# Side-chain preferences at a nanobody interface with a DUF4258 protein

The starting design was a 123-residue nanobody, modelled with all three CDRs against a DUF4258 domain-containing protein from Alphaproteobacteria. All structures and binding effects described here were inferred by computation, and none was observed experimentally. Residues are numbered sequentially along each chain, without an antibody numbering scheme.

Target sequence: MHLTRHAEHRSIKRNIPMHVMDAIYEFGSPHPSRGLLSLTLDRKAIDLAAEDKVRRRHELCRYSGTYLIVDNEEQIVTVARRTRRFRH

Starting nanobody: QVKLEESGGGSVQAGGSLRLSCAASGHTDNIRIMGWFRQVPGKEREGVARILVKSGAAWYADSVRDRFTISQDNAKNTVYLQMNSLKLEDTAIYYCTLVYLKGGNPLRIQNVWGQGTQVTVSS

Computed backbone of the complex, before any changes:
């Protein structure tokens, strides 16, 4: 099965807990996204945010790959998750 | 109620260095991101360097990587952009920017932009 790239990316703003969003703002891995700033809850970000707390690491890992798109001009935050590719 | 105070712009010969400073004042507890954009007249603004103030994680545009360094002094709510090995194409108006969370709410951000400072690199 093939999913289009657009179908793999969705803004799910209301489904991401606020403490996860705050962790992304504090520790997310930054990179550009079409002239905007993307902050990703990747492995490095989770390691930093968890601070050796196993329970916090487990909680954050549930949201691995979540990213925020921050638009400096529009004051809008887009929240999305990247999903794994599907096969067959 | 967050204000930015920029300094450090000016003119320099190619190969030279400048250091930009940007100090935030007011209700600074909810600041998350600080950094610089630049704009050459007639072109779109482009991001130069951004730093997450809590972690120190930084991002650089490819055109400035290895020449520019963003750093912070958390005690003064200040970020610095050290610009080394300056090139003619670095000539632009540099704007300090920050992003903060209104009331600490991750769903409510506000962006603040400085007045801009001219950086001119000559041969």
């Amino acid at each position: 099965m093939h999913l289009t790239r657009h179908a793999e990316h969705r803004s799910i703003k209301r489904n991401i807990p606020m403490h996860v969003m705050d962790a992304i703002y504090e520790f997310g891995s930054p990179h550009p996204s079409r002239g905007l700033l993307s902050l990703t809850l990747d492995r490095k970000a989770i390691d930093l945010a968890a601070e050796d707390k196993v329970r916090r690491r487990h909680e954050l890992c549930r949201y691995s790959g979540t990213y925020l798109i921050v638009d400096n001009e529009e004051q809008i935050v887009t929240v999305a998750r990247r999903t794994r590719r599907f096969r067959h | 109620q967050v204000k930015l105070e920029e300094s450090g712009g000016g003119s320099v010969q190619a190969g030279g260095s400048l250091r930009l400073s940007c100090a935030a004042s007011g209700h600074t507890d909810n600041i998350r991101i600080m950094g610089w954009f630049r704009q050459v007249p007639g072109k779109e603004r482009e991001g130069v360097a951004r730093i997450l103030v809590k972690s120190g994680a930084a991002w650089y545009a490819d055109s400035v990587r290895d020449r520019f360094t963003i750093s912070q002094d958390n005690a003064k709510n200040t970020v610095y952009l050290q610009m080394n090995s300056l090139k003619l194409e670095d000539t632009a108006i540099y704007y300090c920017t920050l992003v903060y969370l209104k009331g600490g709410n991750p769903l409510r951000i506000q962006n603040v932009w400085g007045q801009g400072t001219q950086v001119t690199v000559s041969s």

In CDR1, R32 formed a salt bridge with target D22. CDR2 lay along the target's E26 to P32 stretch and reached its strand residues L37 and L39. CDR3 covered the target's helical M18, M21 and Y25, while nanobody N111 and framework W113 hydrogen-bonded to the backbone of target N72. Each variant was compared with the parent sequence, the best design up to that point. Mutated residues always belong to the nanobody.

## The surface around target Y25 to P30

The first variant carried S55Y in CDR2, where the serine had hydrogen-bonded to the backbone of target E26 and rested against F27. Predicted affinity was far lower, and no reliable binding pose emerged. A residue so close to the target's main chain probably had little room for an aromatic ring.

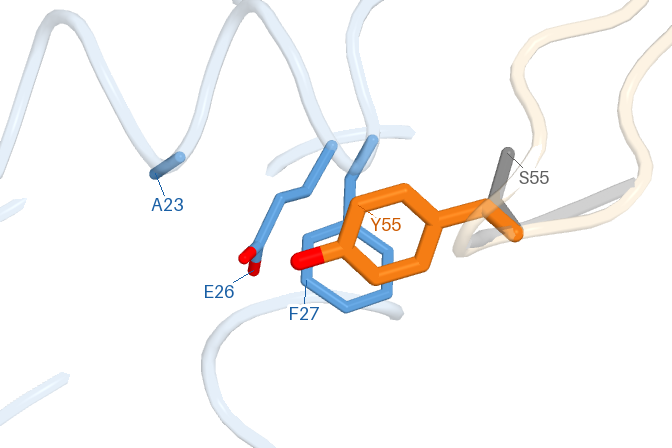
S55Y laid onto the parent's pose near target A23, E26 and F27, with the old side chain gray, the new one orange and target residues blue. In every panel, a dashed line is a polar contact in that particular model; the text counts only contacts that most of the models share.

A57V and L101E altered a CDR2 alanine lying on target P30 and a CDR3 leucine lying on target Y25. The modelled interaction became much weaker, with no well-defined complex. Glutamate may have been unwelcome near the target's acidic D22 and E26, or valine may have crowded P30.

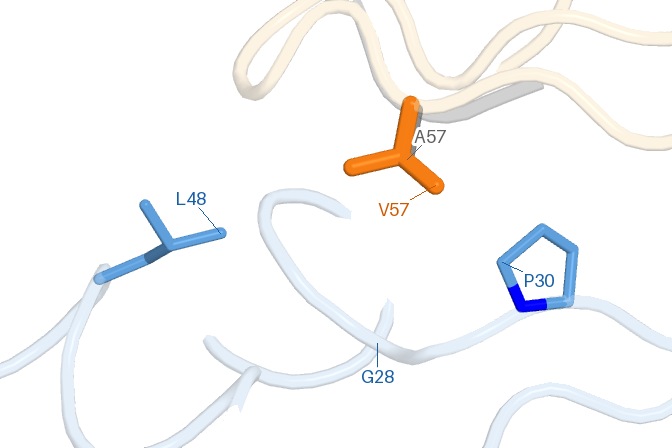
A57V laid onto the parent's pose beside target G28, P30 and L48.

R32Y, L52T and T97V were then combined. Besides pairing with target D22, R32 had leaned on Y25 and E26; L52 had covered target F27, G28 and L39, and T97 had only grazed target N72. This variant ranked far lower and could not be placed with confidence. Losing both a salt bridge and a hydrophobic contact was a plausible cause, although the effects could not be separated.

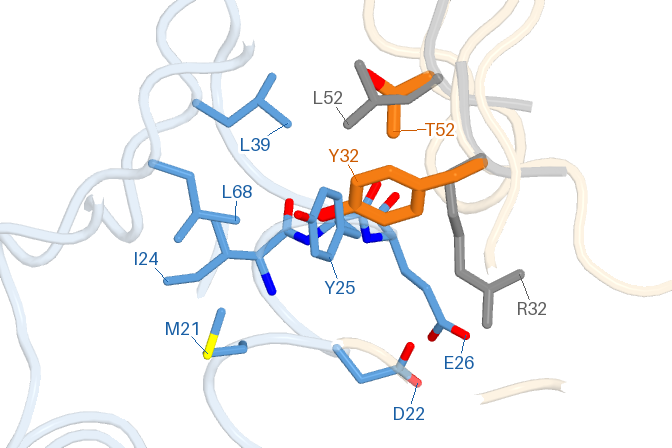
L52T and R32Y laid onto the parent's pose near target D22, Y25, E26 and L39.

## The target's L37, L39 and neighbouring loop

I33V, R50K and L52R changed two residues that touched target L37, together with the leucine on target F27, G28 and L39. Predicted binding improved, and the variant became the parent sequence. The nanobody shifted, so that V33 lay against target E74 and both K50 and R52 formed salt bridges with it. K50 also hydrogen-bonded to the backbone of target N72, and R52 to that of Y25 while still touching L39. Nanobody L107 reached target I76 and N111 bonded to the backbone of E73, whereas S55 lost a hydrogen bond to E26 and W59 left P30 and H31. Pairing the acidic loop with positive charge probably helped, but no mutation could be credited alone.

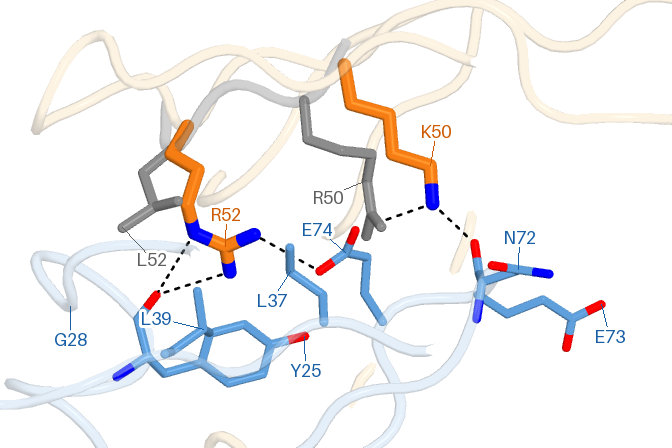
L52R and R50K among target Y25, L37, L39, N72 and E74.

V33F and G104S replaced the valine against target E74 and a CDR3 glycine that just brushed target D22. The result was expected to be a much weaker binder and had no dependable pose. Phenylalanine may have crowded the salt bridges at E74, or the loop may have needed glycine's flexibility.

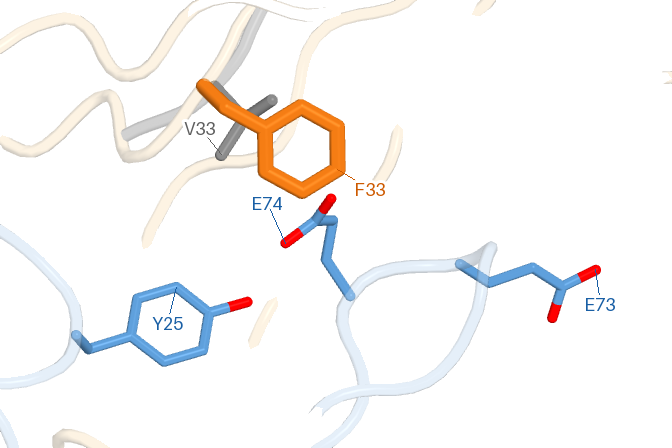
V33F laid onto the parent's pose near target Y25, E73 and E74.

The next variant combined R32S, S55N and L101I, at positions that had respectively paired with target D22, touched F27 and rested on Y25. Predicted affinity fell sharply. S32 hydrogen-bonded to target E26, N55 bonded to the backbone of F27 and G28, and I101 lay on Y25 and E26. However, the D22 salt bridge was gone, and CDR3 rearranged: I109 gained target Y25, P106 lost it, and L107 left M21 and I76. The new hydrogen bonds apparently did not make up for these losses.

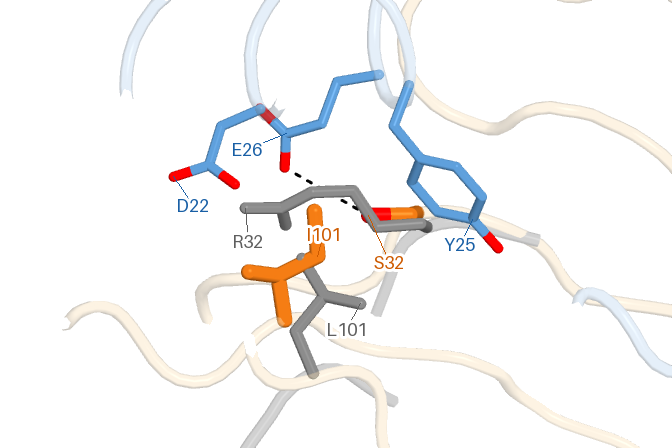
R32S and L101I beside target D22, Y25 and E26.

K50R restored the starting arginine in place of the lysine bound to target N72 and E74, and S55A trimmed the serine against target F27. The modelled interaction grew stronger, and both mutations were carried forward. R50 gave up the N72 hydrogen bond but kept the E74 salt bridge and also lay against that residue, while A55 stayed on F27. Arginine's broad charged group may have suited E74, and the serine hydroxyl may have become dispensable in the shifted pose. Either change could have supplied the gain.

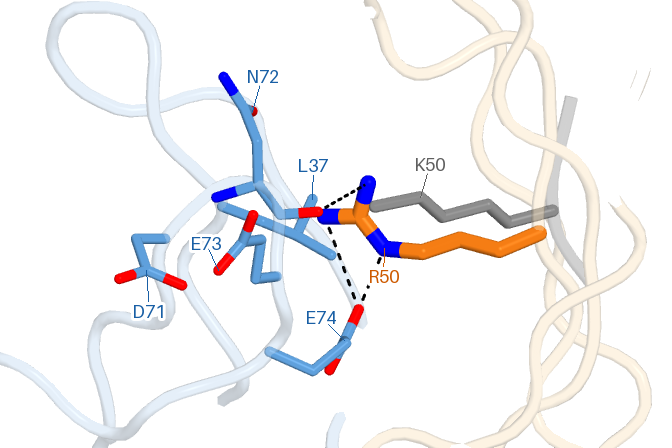
K50R near target L37 and the D71 to E74 segment.

## CDR3 and the target's helices

L107V shortened a CDR3 leucine that sat among target A7, E8, M18, M21 and I76. The variant ranked lower than the parent sequence. Valine made only a glancing contact with M18, and nanobody P106 lost Y25, although I109 picked up Y25 and I76 and N111 bonded to Q75. The shorter side chain probably left this largely nonpolar pocket underfilled.

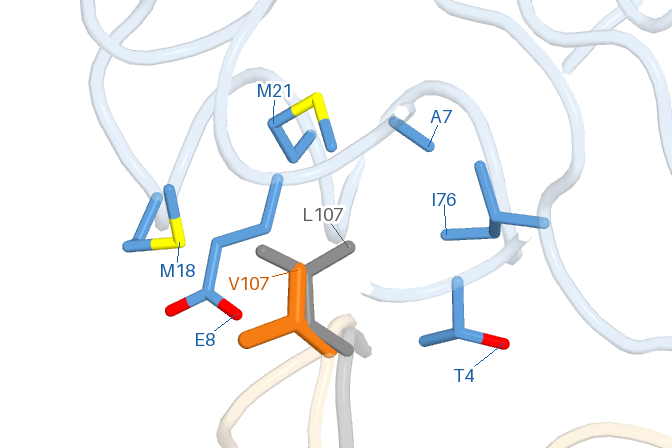
L107V among target T4, A7, E8, M18, M21 and I76.

## CDR2 and its neighbours across target Y25, E26 and E74

R52N, made alone, replaced the arginine that linked the target's Y25 backbone, L39 and E74. Predicted binding was greatly reduced, and no credible pose remained. Short, neutral asparagine presumably could neither span these sites nor balance the charge of E74.

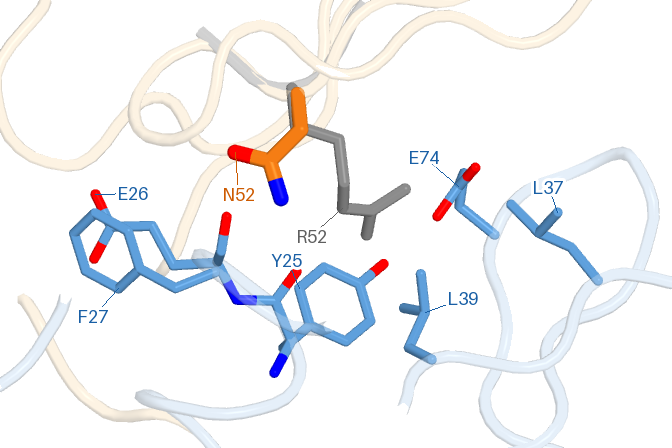
R52N laid onto the parent's pose near target Y25, L39 and E74.

R52N was next paired with K54R, at a lysine that lay across target E26 and F27. Predicted affinity was again far lower, without a convincing placement. Arginine at position 54 evidently did not substitute for the one at 52, and its own effect remained unknown.

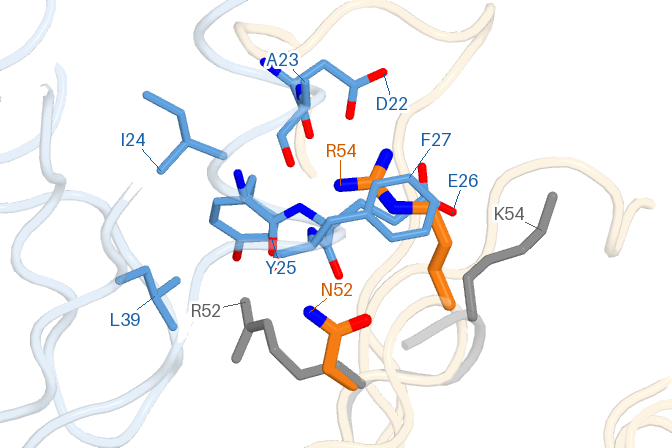
R52N and K54R laid onto the parent's pose near target Y25, E26, F27 and L39.

Another variant joined R52N to N105Y and P106L in CDR3. N105 had skimmed target M18, and P106 had rested on M21, D22 and Y25. The design ranked far below the parent sequence. It adopted a different pose, in which N52 hydrogen-bonded to target E26 and touched F27, Y105 found no lasting partner, and L106 kept the proline's contacts. The missing link from position 52 to E74 may again have accounted for the decline.

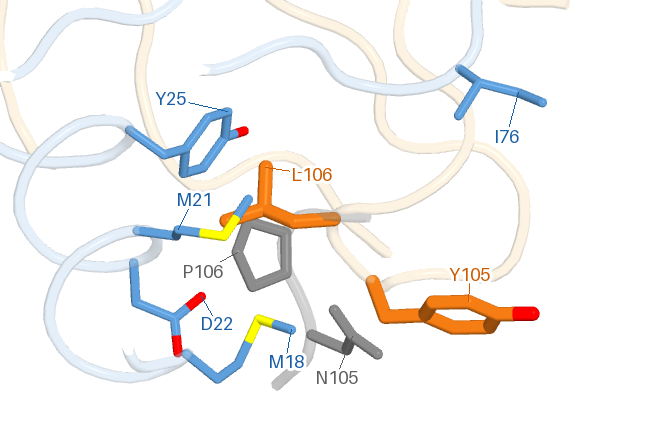
P106L and N105Y near target M18, M21, D22, Y25 and I76.

R32M, R52M and A57F replaced the arginine then paired with target D22 and E26, the arginine paired with E74, and the alanine on P30. The modelled interaction weakened greatly, leaving the pose uncertain. Methionine offers length without charge, so it could not have kept those salt bridges, though the bulk of F57 may also have contributed.

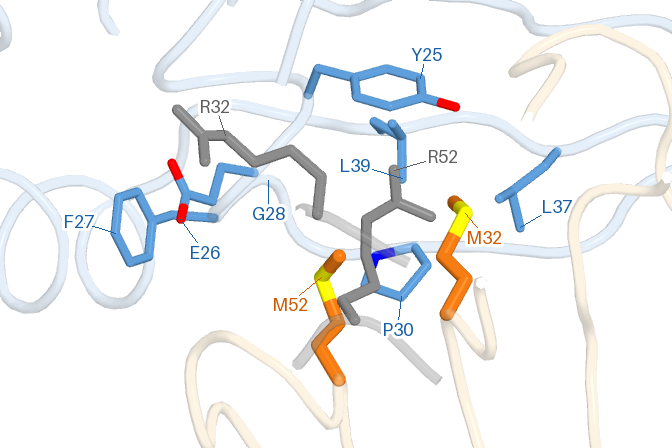
R52M and R32M near target Y25, E26, F27, L37 and L39.

K54Y, A55I and N111K altered the lysine on target E26 and F27, the alanine on F27, and the asparagine bonded to the E73 backbone. This was expected to be a far weaker binder, and it lacked a trustworthy pose. Crowding by isoleucine would fit the earlier S55Y result, but the other mutations could also have been responsible.

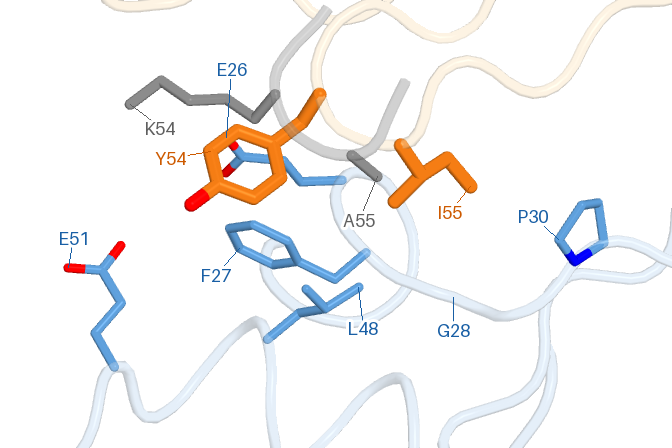
A55I and K54Y near target E26, F27, G28 and P30.

## The helical face around target M21 and D22

R32L, A57L and G104L put leucine in place of the arginine on target D22, Y25 and E26, the alanine on P30 and the glycine at the edge of D22. Predicted binding dropped steeply, and no clear arrangement was found. The likely costs were lost charge pairing and added bulk at two small positions.

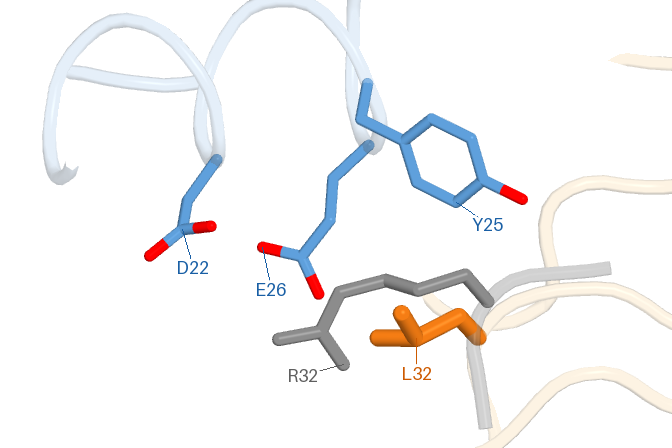
R32L beside target D22, Y25 and E26.

V33I returned the starting isoleucine to the position against target E74, while L107G removed the side chain lying among target A7, E8, M18, M21 and I76. The variant ranked much lower and gave no secure pose. An emptied pocket would agree with the L107V result, although V33I was not tested separately.

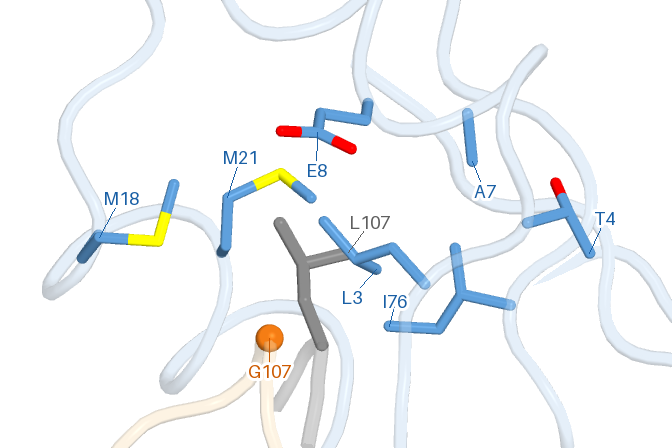
L107G among target A7, E8, M18, M21 and I76.

L107F exchanged the same pocket leucine for an aromatic residue. Predicted affinity was higher, and the mutation was kept. Phenylalanine retained the leucine's partners and extended to target T4, S11 and V79. In CDR2, R52 came to touch target E26 and the backbones of V53 and K54 hydrogen-bonded to it, while R32 lost its E26 salt bridge and A57 left P30. The ring probably filled the pocket more completely.

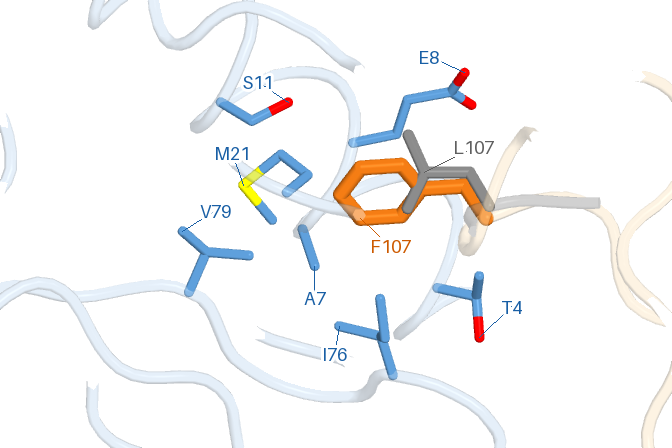
L107F among target T4, A7, E8, S11, M21, I76 and V79.

## The interface as a whole

The L107F variant was the best design overall, ranking far above the start with a confidently predicted interface. It differed from the starting nanobody by I33V, L52R, S55A and L107F.

Final nanobody: QVKLEESGGGSVQAGGSLRLSCAASGHTDNIRVMGWFRQVPGKEREGVARIRVKAGAAWYADSVRDRFTISQDNAKNTVYLQMNSLKLEDTAIYYCTLVYLKGGNPFRIQNVWGQGTQVTVSS

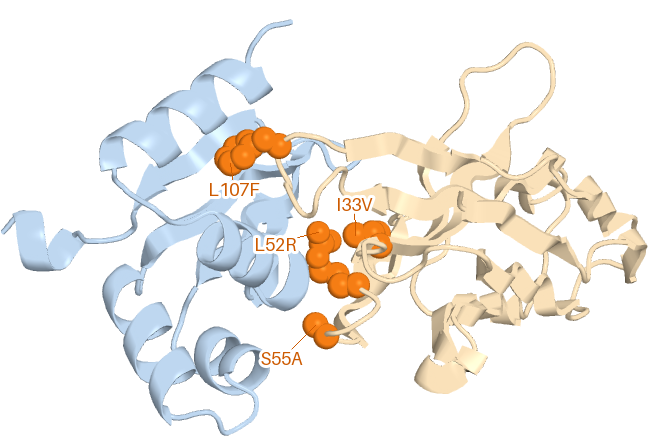
The final complex, with the target pale blue, the nanobody pale orange and side chains that differ from the start as orange spheres.

The predictions favored a large hydrophobic side chain at nanobody position 107, in the pocket lined by target A7, M18, M21, I76 and V79, with phenylalanine ahead of leucine and valine behind both. Nanobody P106 and L101 extended this nonpolar contact across target Y25.

They also favored positive charge facing the target's acidic residues. Arginine at position 52, reaching target E74 and the Y25 backbone, had the clearest support, while R50 on E74 and R32 on D22 were changed only alongside other positions. Nanobody R45 and R108, never varied, paired with target E73 and E8, although R108 also lay near the like-charged target R5.

Small residues seemed to suit position 55 against target F27 and, less certainly, positions 33, 57 and 104. The predictions argued against neutralizing R52 or R32, adding bulk at these small positions, or shortening the side chain at 107.